Researcher: The site on RecX, a regulatory protein from unclassified Porticoccaceae, mixes nonpolar helical surface with polar and charged side chains. How does a binder cover the first without leaving the others stripped of water and unpaired?

The target is: MNESRLSRDAVAGAKSDSDRSPTHASLRIAAMNLLARREHSRAELAEKLGRKLSGQGDYAELLNEVLDRLSEDGLQCDRRFTEAFLRSRCNKGQGPRRIIQELGRCGVESALVNEVLSNSEIDWYEQARLVAIKKYGEEPPKDMRDRARRMRFLQYRGFQADQIGQAIESA

The starting minibinder is: MSEEELLKEFKEILKEKGFSKEFQKEAYKVFKEFAEKHPEAAKEFFRDNREGIKELKNGEKQAKGLLALLKEEYERAEKKKKQ

Predicted structure:
């Protein structure tokens, strides 16, 4: 997950210069501003907020308190993050293997990832077919070299072998 | 900053953000009581968090979160006073 959009402004806006240390309120508001832009996993918020705290032990407990409260209030939810992430990546033509891998890098528990994928009712065979059509058109591969090229593309996108095979219906 | 100026600015921020009228009334009521009973804590809270509150988007989750935070800061100030 690329964190380049981490809002230095959101955290800096809650903290001016050296005359203010982080408080429960300032961290909570900073987190609420991040969440207002998009869903975040708990691990993402912990990392973004923690970068400004320089790793002091006192702030680690404060940070966890804030994250727990955001979860209790329903402002942060790993399930909603996972559902939004799945929708966004599926719309960008990513297959299930890549999506699962990236969600793990965001700190989402594998059991939750598997549950969300299972409940999504996404037809990965149809998705692979649509991605192939968008890239190569509706015409079948011209020869075995073209077929192999298309298979490598779909594999890179994170589709599974049976999904790829069906997406390329030259047989 | 006087208590009246603090409360006026808080109210104006909530109006500018476009929170519902129901939320504005409830949040103002909580913050007003906080400011009346703990003026120093309320001033510090607002100064520390004014800009962050101005950046919040209006949404039910954000409104609920802000209201809960206001109540907790008031309760924290109450506990500190009872020591």
């Amino acid at each position: 997950m690329n964190e380049s959009r981490l809002s230095r402004d959101a955290v800096a806006g809650a903290k001016s210069d050296s005359d203010r240390s982080p408080t429960h309120a300032s961290l909570r508001i900073a987190a609420m501003n991040l969440l207002a832009r998009r869903e975040h996993s708990r691990a993402e918020l912990a990392e973004k907020l923690g970068r400004k705290l320089s790793g002091q032990g006192d702030y680690a407990e404060l940070l966890n308190e804030v994250l727990d409260r955001l979860s209790e209030d329903g402002l942060q939810c790993d399930r909603r993050f996972t559902e939004a992430f799945l929708r966004s990546r599926c719309n960008k033509g990513q297959g299930p293997r890549r999506i699962i891998q990236e969600l793990g890098r965001c700190g989402v528990e594998s059991a939750l990832v598997n549950e969300v994928l299972s409940n999504s009712e996404i037809d990965w065979y149809e998705q692979a077919r649509l991605v192939a059509i968008k890239k190569y058109g509706e015409e079948p591969p011209k020869d075995m070299r073209d077929r192999a090229r298309r298979m490598r593309f779909l594999q890179y996108r994170g589709f599974q072998a049976d999904q790829i095979g069906q997406a390329i219906e030259s047989a | 900053m006087s208590e009246e100026e603090l409360l006026k600015e808080f109210k104006e921020i909530l109006k500018e953000k476009g929170f519902s009228k129901e939320f504005q009334k409830e949040a103002y009521k909580v913050f007003k009581e906080f400011a009346e009973k703990h003026p120093e804590a309320a001033k510090e809270f607002f100064r520390d968090n004014r800009e962050g509150i101005k950046e919040l988007k209006n949404g039910e989750k954000q409104a609920k979160g802000l209201l809960a935070l206001l109540k907790e800061e008031y309760e924290r100030a109450e506990k500190k006073k009872k020591q």

Modeller: That depends on which side chain meets which patch. All structures and outcomes here are computed predictions, with nothing measured in a lab.

Researcher: The first round puts G52S in the binder's helix 3, where glycine's backbone hydrogen-bonds to target N33. What happens?

Modeller: It is predicted to be damaging, so the starting design remains the current lead. No reliable bound arrangement emerges. Perhaps there is little room for a side chain so near the target.

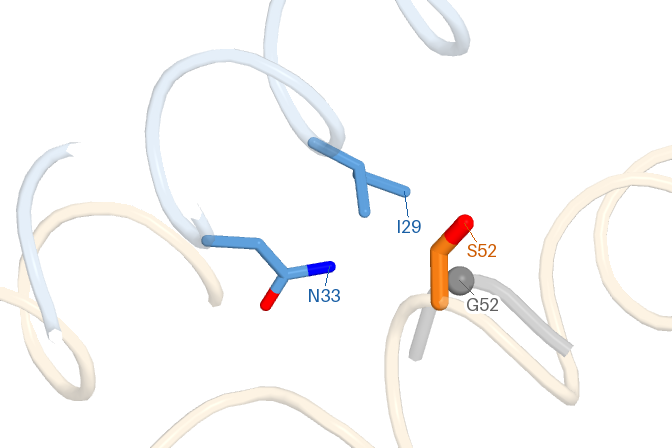
G52S beside target I29 and N33, with the old residue gray, the new one orange and target residues blue. Throughout, dashed lines are the polar contacts of just the one model drawn; the text goes by what most predictions agree on, which may be fewer bonds.

Researcher: Binder loop residue L56 rests against target M32 and N33, with a backbone hydrogen bond to N33. What about L56I?

Modeller: Predicted binding is weaker, and leucine stays. Isoleucine keeps M32 but loses both interactions with N33, suggesting that branching next to the backbone fits this loop poorly.

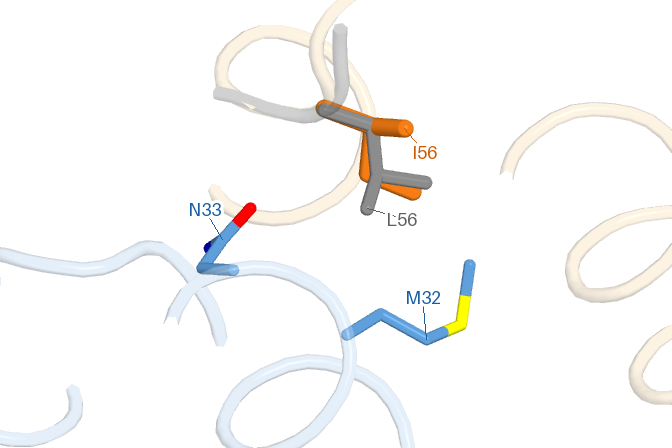
L56I with target M32 and N33.

Researcher: And E55K in helix 3? The glutamate only grazes target D9, A10 and N33.

Modeller: A predicted gain makes this the current lead. Lysine merely brushes N33, and binder E72 now sits near the like-charged target D73. Removing a negative charge near D9 might help, but the contacts give no clear explanation.

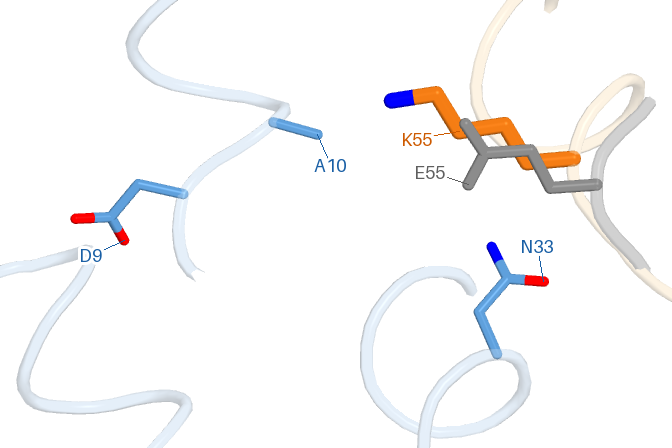
E55K with target D9, A10 and N33.

Researcher: Next is N49Q+K55L+K61D+Q62K. In helix 3, N49 meets target A25 and I29 and hydrogen-bonds to the S26 backbone, while K55 brushes N33. In helix 4, K61 forms a salt bridge with target E39 near R80, and Q62 contacts A36.

Modeller: The predicted loss is large, and none is kept. The binder has no dependable placement. Aspartate at 61 could repel target E39, though any of the four mutations may contribute.

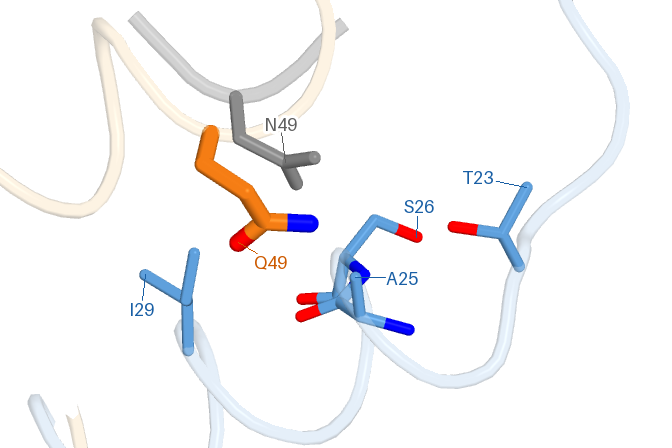
N49Q overlaid on the earlier pose, with target T23, A25, S26 and I29.

Researcher: What of N49S+K55Q+Q62M+K81A? The first three start from those same contacts, and K81 in helix 4 has no lasting partner on the target.

Modeller: The set is predicted to be advantageous and becomes the current lead. Binder M62 lies against target M32, L35 and A36, and binder K61 gains target L75. S49 and Q55 touch the target only lightly, and A81 makes no steady contact. Methionine's wider nonpolar coverage is a plausible cause, but this round does not isolate it.

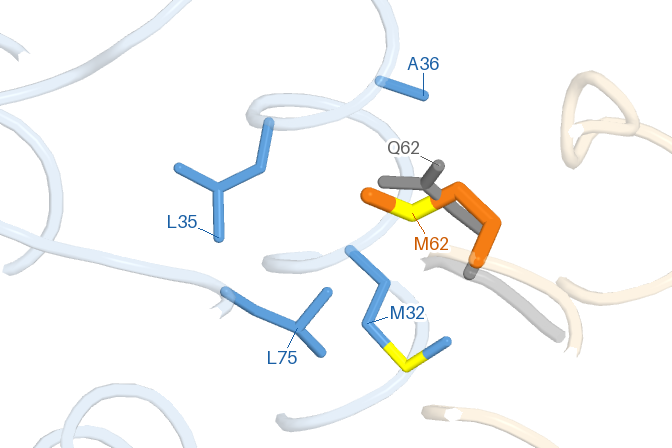
Q62M with target M32, L35, A36 and L75.

Researcher: Now L56G+L69Q+R76L. L56 holds target M32 and N33. In helix 4, L69 sits against target A25, R28 and I29, and R76 skims H24 and E65.

Modeller: Predicted binding is much weaker, so the current lead stands. No convincing complex forms. Removing one leucine side chain and making another polar probably strips away nonpolar packing, though the effects cannot be separated.

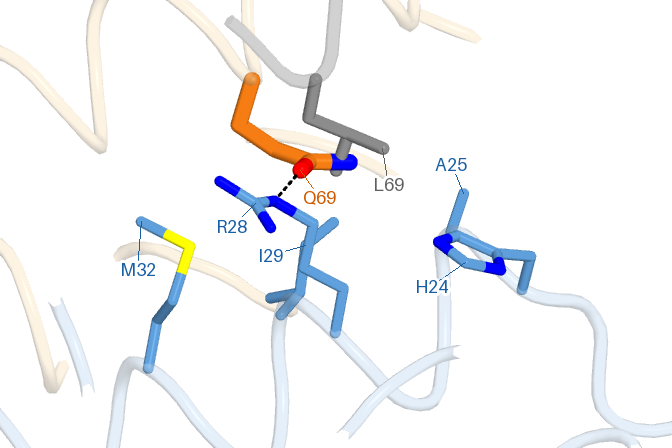
L69Q with target H24, A25, R28, I29 and M32.

Researcher: K17Q+N58S+G59S changes helix 1 and the loop after helix 3, at positions without steady target contact. How does it fare?

Modeller: It brings a predicted gain and is carried forward. The new residues also lack steady contacts, although binder M62 now reaches target L75. A subtle loop adjustment is conceivable, but direct contacts do not account for the result.

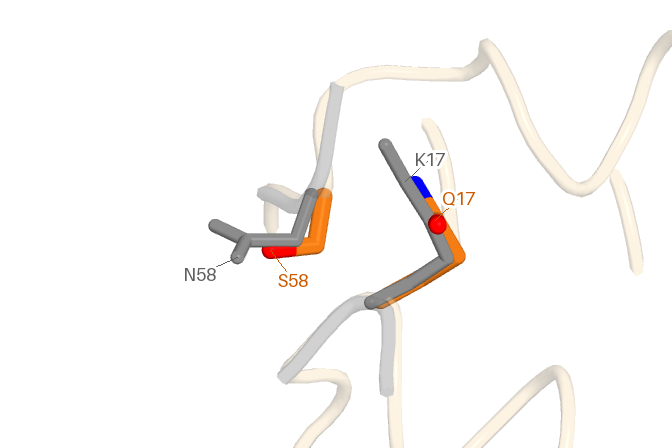
K17Q and N58S, with no target residue near enough to draw.

Researcher: Then E51D+A68L+L69V? E51 in helix 3 has no regular partner. In helix 4, A68 grazes target R28 and D73, and L69 covers A25, R28 and I29.

Modeller: The combination is predicted to be tolerated, with little change, and is not adopted. Valine keeps leucine's partners. Binder L68 meets target D73 and binder E73 meets target A25, while M62 loses target L75. These changes may offset each other.

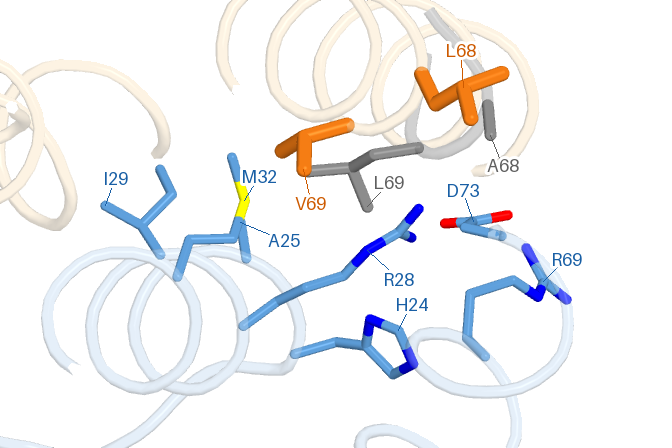
L69V and A68L with target residues including A25, R28, I29 and D73.

Researcher: Consider I53A+Q55G+L56F+E73K. I53 in helix 3 leans on target I29, Q55 brushes N33, L56 holds M32 and N33, and E73 in helix 4 skims H24 and A25.

Modeller: This is predicted to be severely damaging and is dropped. The binding geometry is uncertain, so I can only infer that alanine leaves a gap or that phenylalanine crowds the loop.

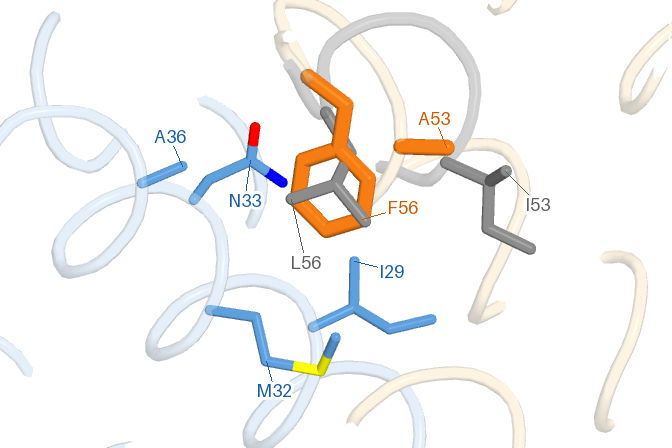
L56F and I53A overlaid on the earlier pose, with target I29, M32, N33 and A36.

Researcher: How about F45Y+I53T+L56P+E72N? I53 and L56 start as before. F45 in helix 3 rests on target A25, and E72 in helix 4 forms salt bridges with target R28 and R69.

Modeller: A large predicted loss leaves the current lead in place. There is no trustworthy pose to inspect. Asparagine lacks the charge to pair with arginines, proline constrains the backbone, and the other two add hydroxyls at nonpolar contacts, so several causes are possible.

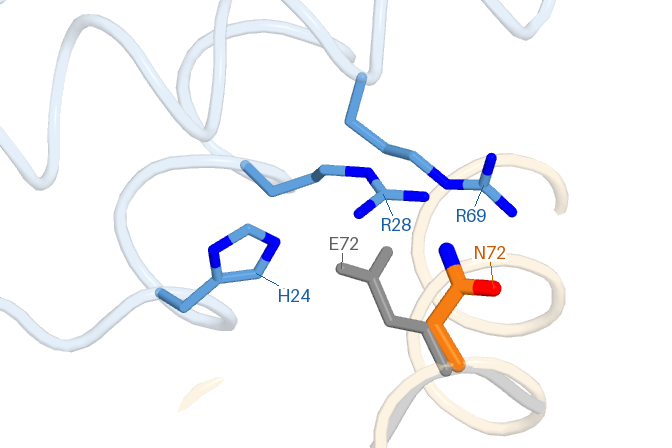
E72N overlaid on the earlier pose, with target H24, R28 and R69.

Researcher: Next comes D48N+L56I+G65W. D48 in helix 3 hydrogen-bonds to target T23, L56 holds M32 and N33, and G65 in helix 4 lightly touches R28, M32 and L75.

Modeller: Predicted binding is weaker, so these are set aside. Tryptophan covers target M32, L35 and L75, and binder R47 and E73 gain target R20 and A25, respectively. However, binder K61 and M62 lose L75, N48 loses the hydrogen bond, and I56 hardly reaches its partners. Since L56I is unfavorable alone, tryptophan's own effect is unclear.

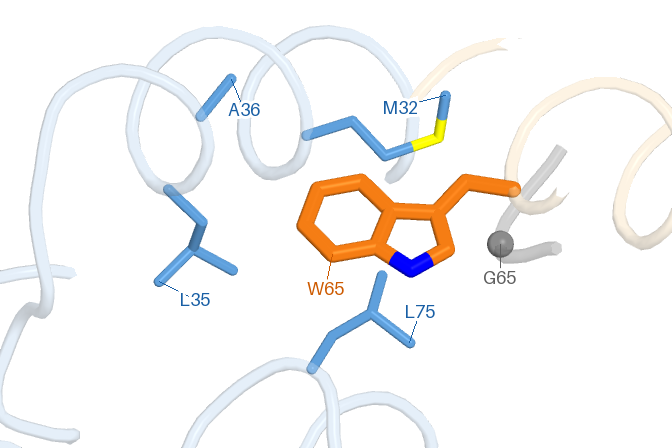
G65W with target M32, L35, A36 and L75.

Researcher: M62Q restores the original residue where methionine now spans target M32, L35, A36 and L75. What follows?

Modeller: A predicted loss, so methionine stays. Glutamine still contacts M32 and A36 and adds a hydrogen bond to the M32 backbone, but gives up both leucines. This single mutation suggests that nonpolar coverage is worth more here than the extra bond.

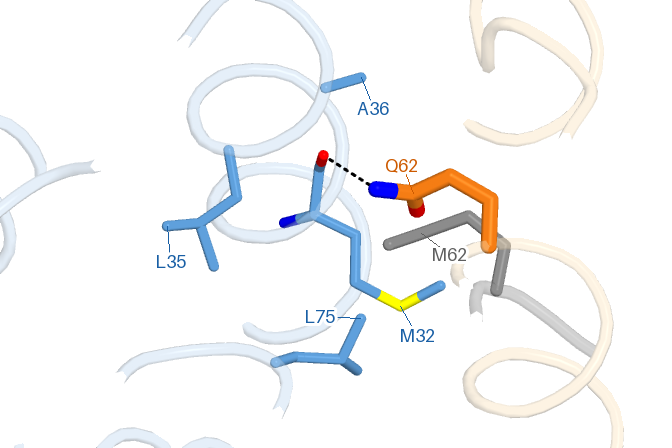
M62Q with target M32, L35, A36 and L75.

Researcher: And D48V alone, replacing the aspartate that touches and hydrogen-bonds to target T23?

Modeller: Predicted binding is essentially unchanged, and the current lead keeps aspartate. Valine only skims target T23, A25 and S26, so that hydrogen bond appears dispensable.

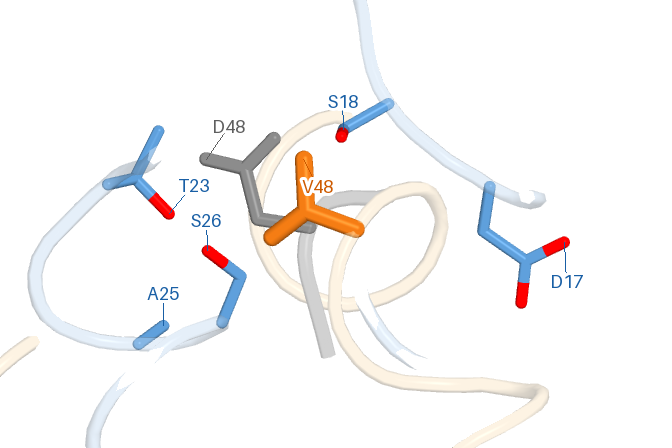
D48V with target residues including T23, A25 and S26.

Researcher: What about E26K+Q55N+K61A? E26 in helix 2 has no steady contact, and Q55 brushes target N33. K61 pairs with target E39 and lies against L75, close to the positive R80.

Modeller: They are predicted to be tolerated, without advantage, and are not retained. K26 remains uninvolved, N55 grazes target D9, N33 and R37, and A61 scarcely reaches target L75, which binder M62 loses. Relief from R80's repulsion may balance the missing salt bridge.

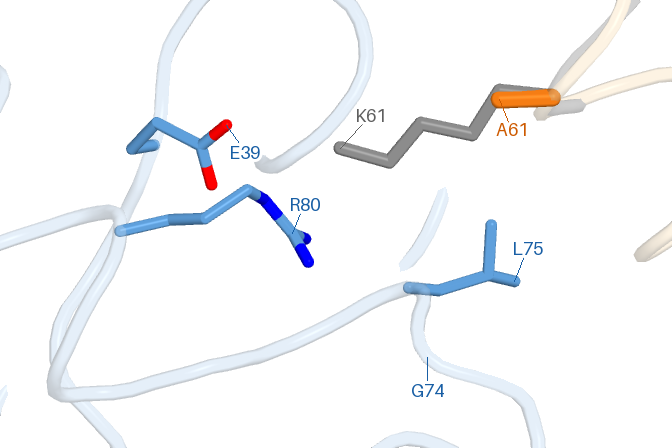
K61A with target E39, G74, L75 and R80.

Researcher: Take L56G+L69I+E72D+R76M. L56 holds target M32 and N33, L69 covers A25, R28 and I29, E72 pairs with R28 and R69, and R76 skims H24 and E65.

Modeller: The predicted loss is large, and the current lead holds. The binder shifts: G56 just grazes target N33, M76 has no steady contact, and M62 loses target A36 and L75. Yet D72 keeps both salt bridges, I69 adds target M32, and binder L66 and E73 gain target I29 and A25, respectively. Losing the loop leucine is a likely contributor, though not isolated here.

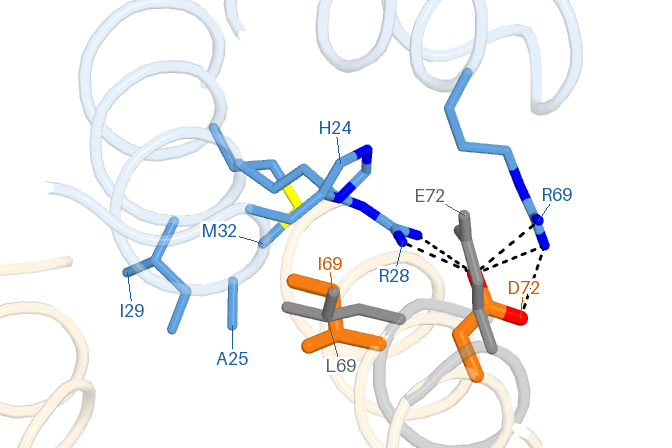
L69I and E72D with target residues including A25, R28, I29, M32 and R69.

Researcher: And F45Y+L56K+K57D? F45 rests on target A25, L56 on M32 and N33, and its loop neighbor K57 lightly touches A36.

Modeller: Predicted binding is far weaker, and the set is discarded. No well-defined complex emerges. Placing a charged lysine against target M32 may be costly, but the other mutations could share responsibility.

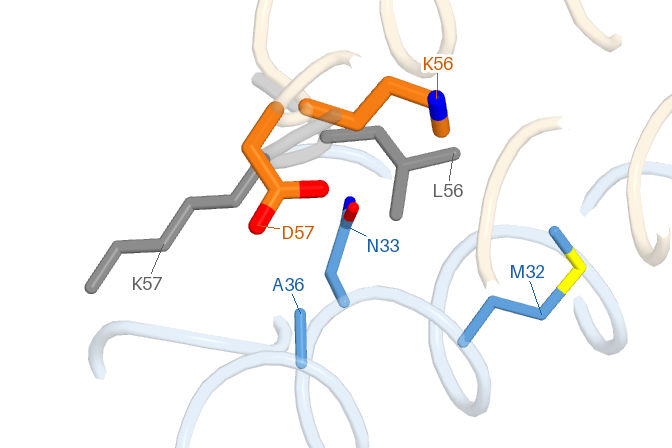
L56K and K57D overlaid on the earlier pose, with target M32, N33 and A36.

Researcher: Which design comes out best overall?

Modeller: The one from round seven, with predicted binding far stronger than at the start. It carries K17Q+N49S+E55Q+N58S+G59S+Q62M+K81A.

Its sequence is: MSEEELLKEFKEILKEQGFSKEFQKEAYKVFKEFAEKHPEAAKEFFRDSREGIKQLKSSEKMAKGLLALLKEEYERAEKKAKQ

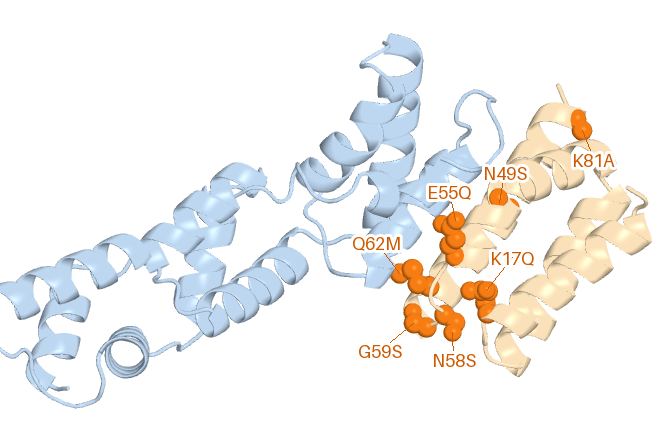
The final complex, with the target pale blue, the binder pale orange and side chains that differ from the start as orange spheres.

Researcher: So what does this target want from a binder?

Modeller: The predictions favor well-fitted nonpolar side chains along its helical face. Single mutations give the clearest support for binder methionine at 62, covering target M32, L35, A36 and L75, and for leucine at 56 and glycine at 52, whose backbones hydrogen-bond to target N33.

The modelled interface also uses nonpolar binder F45, I53 and L69 over target A25 and I29, and acidic E72 against target R28 and R69, though these change only in combinations. Binder positions 48, 55 and 61 look more forgiving, and valine at 69 is tolerated in one combination.

The predictions argue against serine at 52, glutamine at 62 and replacing L56, since every variant lacking that leucine fares worse, even with a substitute as similar as isoleucine.